The target is a DUF6265 domain-containing protein from Sphingomonadales: MTHPAPAQTVEGLGWLAGDWAELRGELLTEESWMPPRGGMLIGMNRAGTAERVAMFEFMRIAAGEGGRLALHVQPRGAPASAFPATAFTQNSITFENAAHDYPQRIRYWREGEVLMAEISLADGSKPFRWRFERKR

The starting binder is a nanobody, numbered sequentially along its chain: QVQLVESGGGLVQPGGSLRLSCAASGFTVSDFIMYWVRQAPGKGPEWLSHMGFTGIPIKYTDSVKGRFTISRDNAKNTLYLQMNSLKPDDTAVYYCVAQDVSDYFAVYWGQGTQVTVSS

The predicted pose of the binder on its target:
């Protein structure tokens, strides 16, 4: 009798790790995630032009007190907003916080070598996506 | 205070043309990345094209290349979508979307304007 390990651990999120970028005109968005270790993924995001940083953000994914994974985001180092995980597969994860005005849902998934990120309302309306390619 | 109001939608025959407008307030359109997005009934959103700080149109999706043109009038603080050679498959609600690059979550959607292409 065997059961697979629970899918809701950081060790199942190795597919998120890496150094990623999306170029959209002159706007470069960079997102980096360290590989899972010690029950946590640590990440960061930076967006701007070649001349100026417009935004940066620190992030972590870890299990909370109930063992449920959550994404914690700190725009410009502000106190964290938490988005508990609500769904995942071998190469996707969805985080939600219905009390947040926008976004209420944050999704990451892989499409081959591409890392997709999407924010939206909880029902998936008003989406906005990033299509990240691995940095060389 | 950021507001986006789309207009110019309506019923049009195949082969016809429409020009959509997106009047912006609470920000300057040239400071944000501006997008046109459409959503047909029962389908996911389709991102048609966008315009960054320079005002040069970027990345028309294949389904509209050569038929649709994004443009901007800074004096009127308005984004436009000129749609030519319309097809029934272009039937959708069309949205203007603005991204404030100084805030990762600062993405604003308009209410949308309906375009129906039918004979």
């Amino acid at each position: 009798m065997t059961h697979p390990a629970p899918a809701q651990t950081v060790e199942g999120l190795g597919w998120l790790a890496g150094d990623w970028a999306e170029l959209r005109g002159e706007l470069l968005t960079e997102e980096s995630w360290m590989p899972p270790r010690g029950g946590m993924l640590i990440g960061m995001n930076r967006a701007g032009t070649a001349e100026r940083v417009a935004m940066f953000e620190f992030m972590r994914i870890a299990a909370g007190e109930g063992g449920r994974l959550a994404l914690h985001v700190q725009p410009r180092g502000a106190p964290a907003s938490a988005f508990p995980a609500t769904a995942f597969t071998q190469n996707s994860i969805t985080f939600e916080n219905a009390a947040h005005d926008y976004p209420q849902r944050i999704r990451y998934w892989r499409e081959g070598e591409v890392l997709m990120a999407e924010i939206s309302l909880a029902d998936g309306s008003k989406p906005f996506r990033w299509r990240f390619e691995r940095k060389r | 205070q950021v507001q986006l109001v789309e207009s110019g939608g309506g019923l049009v025959q195949p082969g016809g043309s429409l020009r959509l407008s997106c009047a912006a307030s609470g920000f300057t359109v040239s400071d944000f990345i501006m997008y046109w997005v459409r959503q047909a009934p029962g389908k996911g959103p389709e991102w048609l094209s966008h315009m960054g700080f320079t005002g040069i149109p970027i990345k028309y999706t294949d389904s509209v290349k050569g038929r649709f043109t994004i443009s901007r009038d800074n004096a009127k603080n308005t984004l436009y979508l000129q749609m030519n050679s319309l097809k029934p498959d272009d039937t959708a609600v069309y949205y203007c979307v603005a991204q404030d690059v100084s805030d990762y979550f600062a993405v604003y959607w308009g209410q949308g304007t309906q375009v129906t292409v039918s004979s």

All structures and binding outcomes here come from computed models of the complex, not from measurements.

## Mutant 1

Problem: What does T54S+Y104P, in the binder's CDR2 and CDR3 loops, do to the starting design?

Solution: It is predicted to bind much more tightly and becomes the reference, the design that later mutants build on and are compared with. Y104 hydrogen-bonds to target E31 and packs against target N45, M55 and W130, whereas proline rests on target M55 and E57. Position 54 grazes target E26 either way. These contacts do not explain the gain, and neither edit can take sole credit.

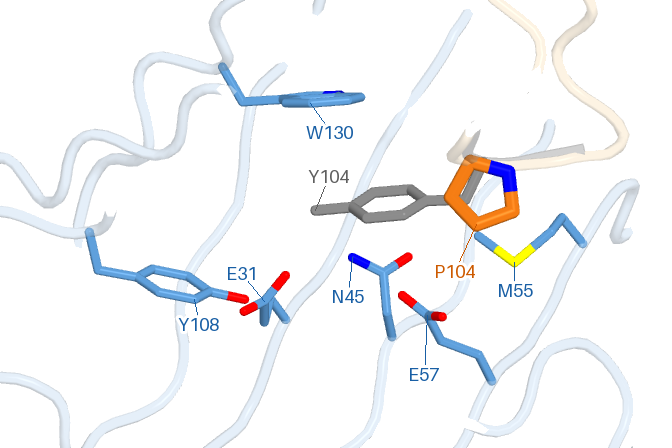
Y104P, with the old side chain gray, the new one orange and target residues, including E31, M55 and E57, blue. Here and below, any dashes link polar atoms that lie close in one sampled model; only those that persist from model to model count as bonds in the text.

## Mutant 2

Problem: How does S102I in CDR3 fare?

Solution: It is expected to reduce affinity sharply and is dropped. Serine brushes target A54, M55 and R76, while isoleucine makes a backbone hydrogen bond to R76. CDR2 gains contacts too, but binder F105 loses target F83 and I106. That lost hydrophobic packing may outweigh the additions.

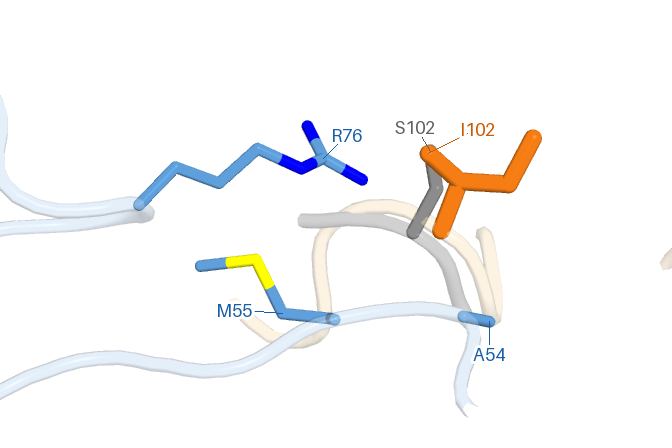
S102I beside target A54, M55 and R76.

## Mutant 3

Problem: What follows from editing all three CDRs with Y35N+I56L+F105A?

Solution: The combination is expected to hurt badly, so the reference stays. No reliable pose emerges for this mutant. In the reference, Y35 hydrogen-bonds to target R24 and lies against target F128, F105 nestles among target V73, F83, P103, I106 and I119, and I56 has no stable partner. Removing the two aromatic rings is the likely cause, though their effects cannot be separated.

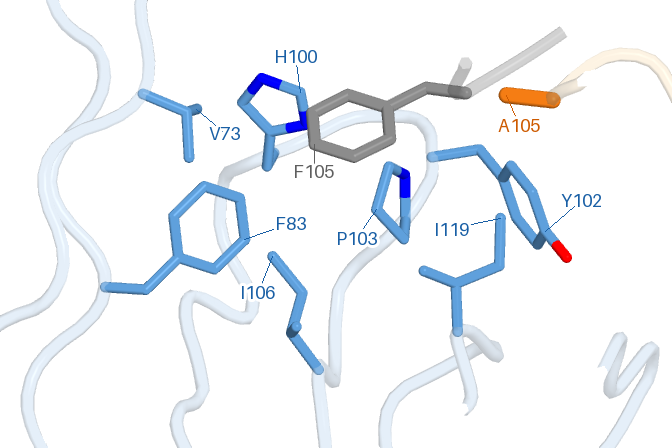
F105A among target V73, F83, P103, I106 and I119.

## Mutant 4

Problem: Does I56Q+S102F, in CDR2 and CDR3, help or hurt?

Solution: Much weaker binding is predicted, and neither edit is kept. Q56 just reaches target E26, and F102 meets target R52 and forms a backbone hydrogen bond with target R76. Despite further new contacts, binder V101 loses target L27, and F105 loses target V73 and F83. Disturbed CDR3 packing may again be the cost.

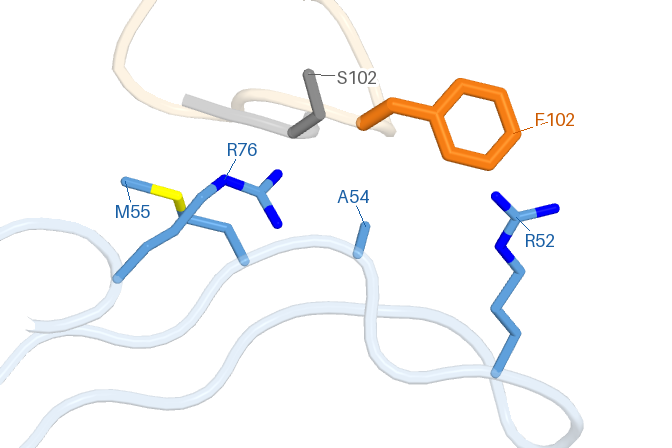
S102F near target R52, A54, M55 and R76.

## Mutant 5

Problem: What about I56F alone, in CDR2?

Solution: This mutant is predicted to bind more weakly and is set aside. Neither side chain holds a lasting contact with the target. Binder F53 gains packing against target T49, which leaves the decline unexplained.

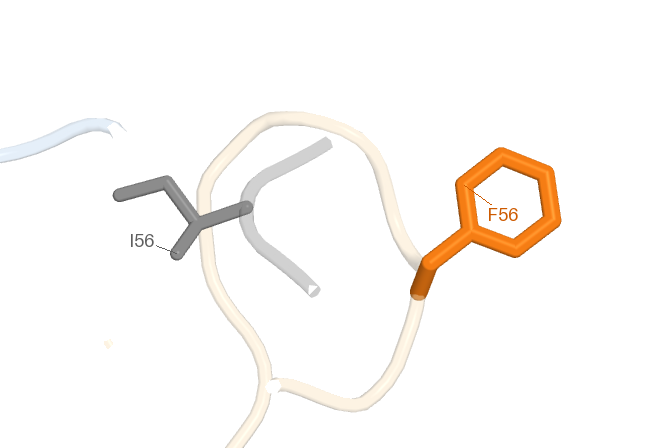
I56F, with the old binder overlaid on the new pose and no target residue close enough to draw.

## Mutant 6

Problem: How does I56T+I58A+P104R, spanning CDR2 and CDR3, compare?

Solution: It is expected to enhance affinity and becomes the reference. Arginine keeps proline's packing against target M55 and E57, reaches target W130, and forms salt bridges with E31 and E57 on the target's strands. Binder F53 and V101 also pick up target T49 and A54, respectively. Positions 56 and 58 have no steady partners, so charge pairing is the plausible explanation, although this mutant does not isolate it.

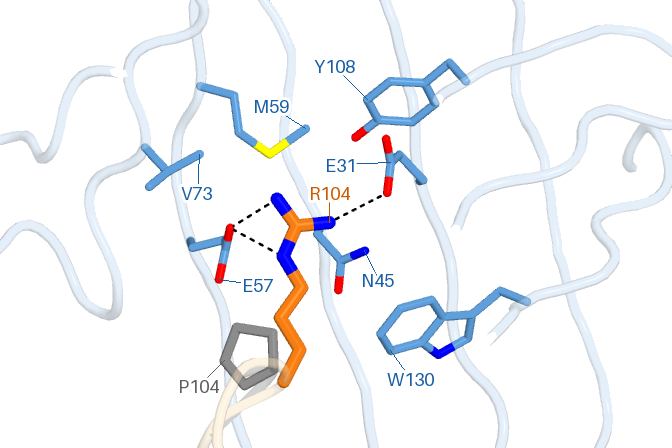
P104R with target E31, E57 and W130.

## Mutant 7

Problem: What happens when R104Y restores the original CDR3 tyrosine?

Solution: Predicted affinity falls steeply, so arginine stays. Tyrosine hydrogen-bonds to target E31 and packs against target N45, M55, E57 and W130, but the salt bridges vanish. Binder S54 also loses its bond to target E26, and F105 loses target F83. This single edit suggests that the acidic pair prefers a positive charge to a well-packed neutral ring.

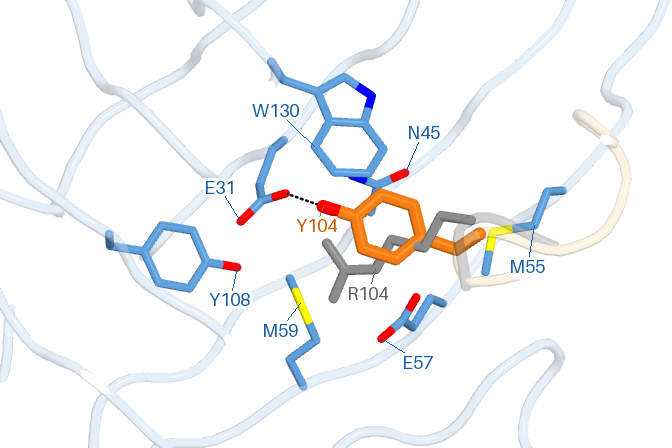
R104Y with target E31, N45, M55, E57 and W130.

## Mutant 8

Problem: Where does S102Q in CDR3 leave the design?

Solution: Predicted binding is about the same, and serine is retained. Glutamine makes a backbone hydrogen bond to target R76, while binder R104 trades target M55 for N45. Unlike isoleucine, glutamine leaves the packing of F105 intact. Effects on the surrounding loop may therefore matter more here than size alone.

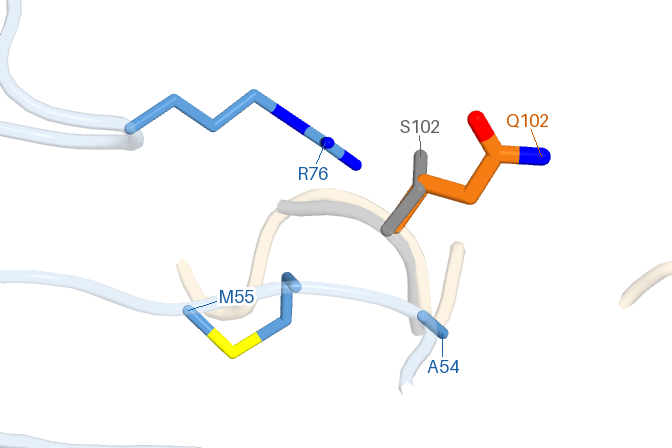
S102Q beside target A54, M55 and R76.

## Mutant 9

Problem: What is the effect of Y35D+F53Y in CDR1 and CDR2?

Solution: The pair is expected to hurt considerably and is discarded. Aspartate forms a salt bridge with target R24 but gives up tyrosine's packing against target R24 and F128. Y53 keeps target T49 and adds target L27, losing the backbone bond to target E26. A charge pair may be a poor substitute for the ring at position 35, though either edit could contribute.

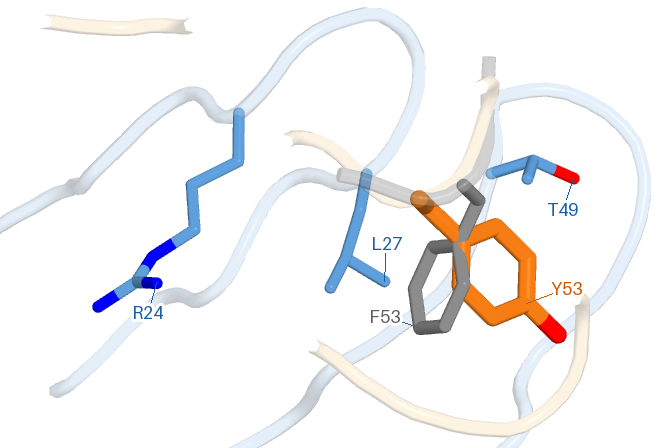
F53Y near target R24, L27 and T49, with the old binder overlaid on the new pose.

## Mutant 10

Problem: How does the binder respond to I33W+F105M, in CDR1 and CDR3?

Solution: Weaker binding is predicted, and the reference stands. W33 keeps isoleucine's contact with target L27 and adds target E26. M105 still meets target V73, P103 and I119 but misses F83 and I106. A flexible methionine may fill this hydrophobic pocket less fully than a phenyl ring, although the tryptophan's share is unknown.

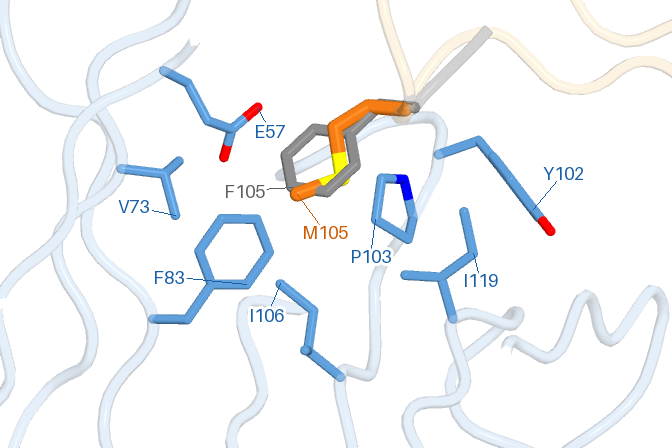
F105M among target V73, F83, P103, I106 and I119.

## Mutant 11

Problem: What comes of Y35S+F53V, with smaller side chains in CDR1 and CDR2?

Solution: A large loss of affinity is expected, so both edits are dropped. Neither new residue engages the target steadily, whereas Y35 holds target R24 and F128, and F53 holds target E26 and T49. Binder S54, V101 and F105 shed contacts as well. The shorter side chains probably cannot span the gap.

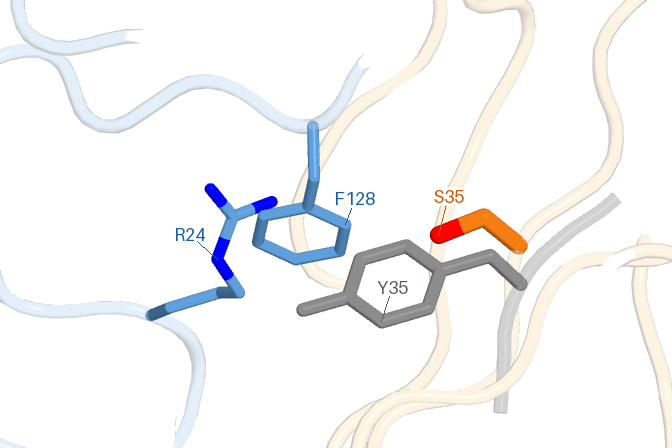
Y35S beside target R24 and F128.

## Mutant 12

Problem: Does removing a methyl group from CDR3 with A106G matter?

Solution: The edit is expected to help, and this mutant becomes the reference. Neither residue has a stable target contact, and binder V101 even loses target A54, so contacts offer no explanation. Glycine allows more backbone conformations, which might ease the loop next to F105.

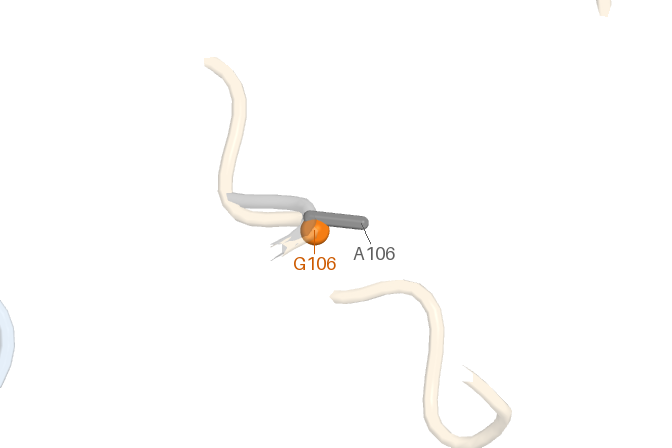
A106G, with no target residue near enough to draw.

## Mutant 13

Problem: What do three CDR3 edits, S102D+D103S+V107L, do together?

Solution: They are predicted to weaken binding greatly and are not carried forward. D102 gains a salt bridge to target R52 and a backbone bond to target R76, and position 103 still skims target M55. L107 keeps target Y102 and F128 and adds I119. However, binder R104 loses target W130, and F105 loses target V73 and F83. The new contacts seem to come at the expense of more valuable ones.

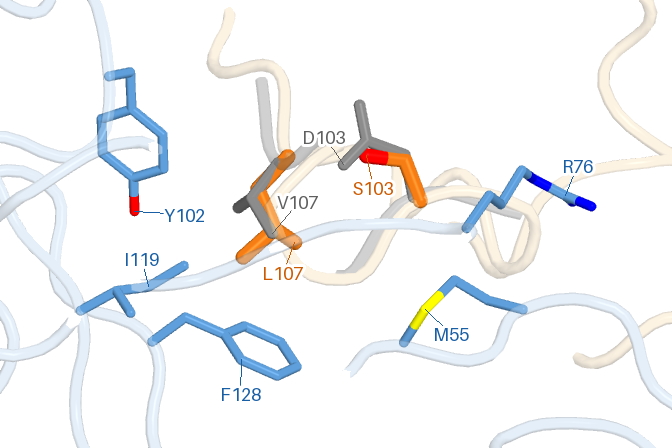
V107L and D103S with target M55, R76, Y102, I119 and F128.

## Mutant 14

Problem: How does an acid in CDR2, H50E, affect binding?

Solution: Essentially no change is predicted, and histidine stays. Both residues lie against target R24, and glutamate forms no salt bridge in the model despite its opposite charge. Binder Y35 loses its packing against that arginine, with no evident net cost.

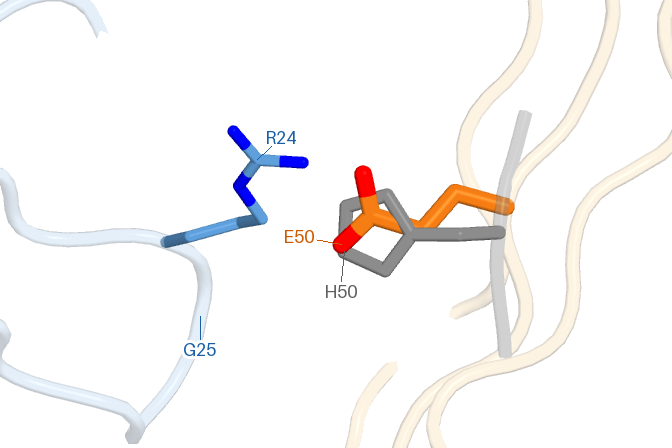
H50E beside target R24 and G25.

## Mutant 15

Problem: Which way does Y35M+F53V+S54R, in CDR1 and CDR2, move affinity?

Solution: It is expected to reduce affinity markedly, leaving the reference in place. V53 and R54 make backbone bonds to target E26, and R54 adds packing there and a salt bridge to target E51. M35 retains target F128 but lets go of target R24. Every mutant replacing Y35 fares poorly, which suggests the tyrosine matters, though none changes it alone.

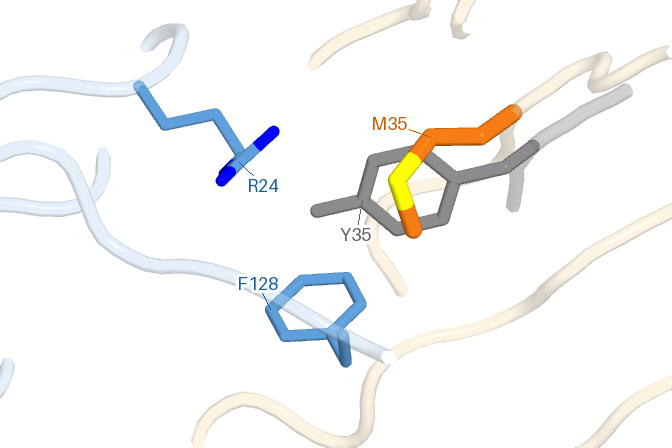
Y35M beside target R24 and F128.

## Mutant 16

Problem: What does R104Y do now that CDR3 carries G106?

Solution: The mutant is again predicted to bind far more weakly, and arginine is kept. Tyrosine packs more widely, adding target N45 and M55, but offers only a hydrogen bond to target E31 in place of salt bridges to E31 and E57. No contacts are lost elsewhere this time, which strengthens the case for charge.

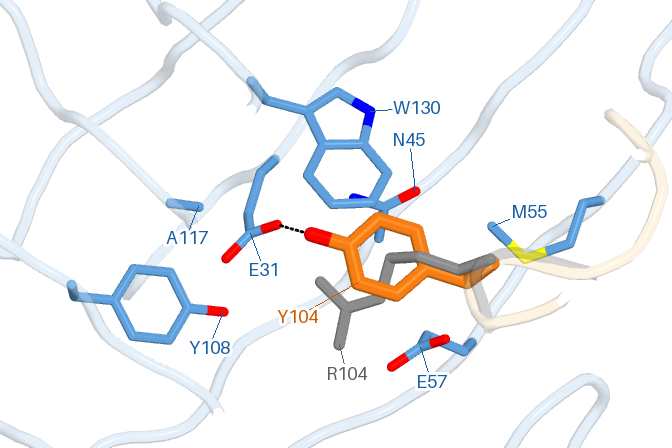
R104Y among target E31, N45, M55, E57 and W130.

## Mutant 17

Problem: How does V101R+F105Y in CDR3 turn out?

Solution: These edits are expected to hurt and are not adopted. Position 101 moves from target L27 to A54. Y105 hydrogen-bonds to target E57 and meets target P75, keeping P103 and I119 but leaving V73, F83 and I106. Binder R104 loses packing against target E57, as does binder P45 against target P127. The hydroxyl may draw the ring away from its hydrophobic seat, though V101R could also be responsible.

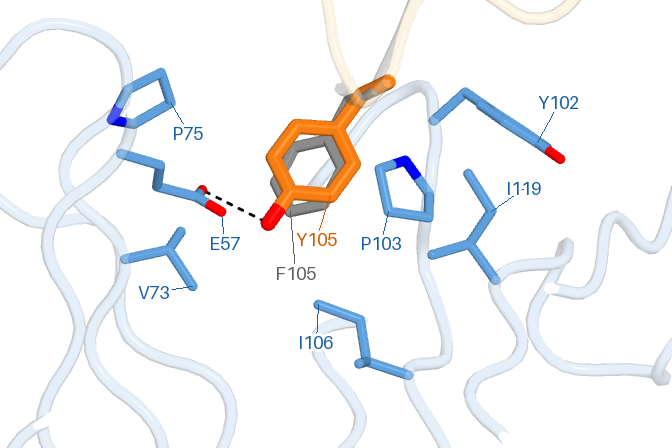
F105Y with target E57, V73, P75, P103, I106 and I119.

## What the predictions favor

The best design overall is mutant 12, which carries T54S+I56T+I58A+Y104R+A106G relative to the start and is predicted to bind much more tightly, with a confidently modelled interface.

Its sequence is: QVQLVESGGGLVQPGGSLRLSCAASGFTVSDFIMYWVRQAPGKGPEWLSHMGFSGTPAKYTDSVKGRFTISRDNAKNTLYLQMNSLKPDDTAVYYCVAQDVSDRFGVYWGQGTQVTVSS

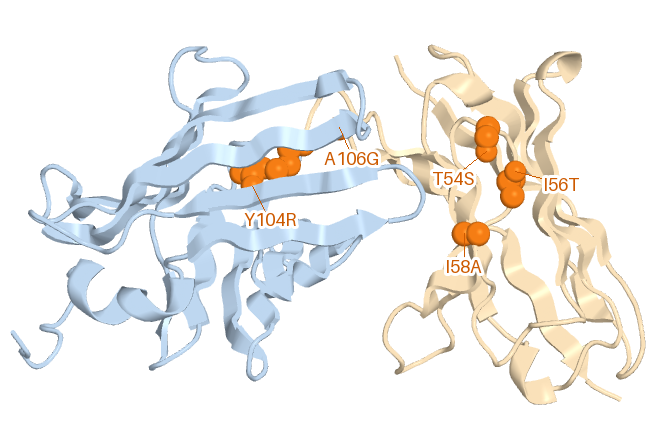
The final complex, with the target pale blue, the binder pale orange and side chains that differ from the start as orange spheres.

The predictions favor a CDR3 that sets a positive charge beside a nonpolar ring. Binder R104 pairs with target E31 and E57, the preference best supported by single edits, while F105 fills the pocket of target V73, F83, P103, I106 and I119. Glycine is preferred to alanine at binder position 106. In CDR1, Y35 appears to supply both a hydrogen bond to target R24 and a ring against target F128.

Around these, binder I33 and V101 cover target L27, and binder W47, Q99 and V107 surround target F128. Framework P45 and W109 meet target P127, and binder S54 makes a backbone bond to target E26.

The models disfavor tyrosine at binder position 104, combinations that replace Y35 or F105, and nearby edits that loosen the packing of F105. In these mutants, extra hydrogen bonds or salt bridges elsewhere do not make up for such losses.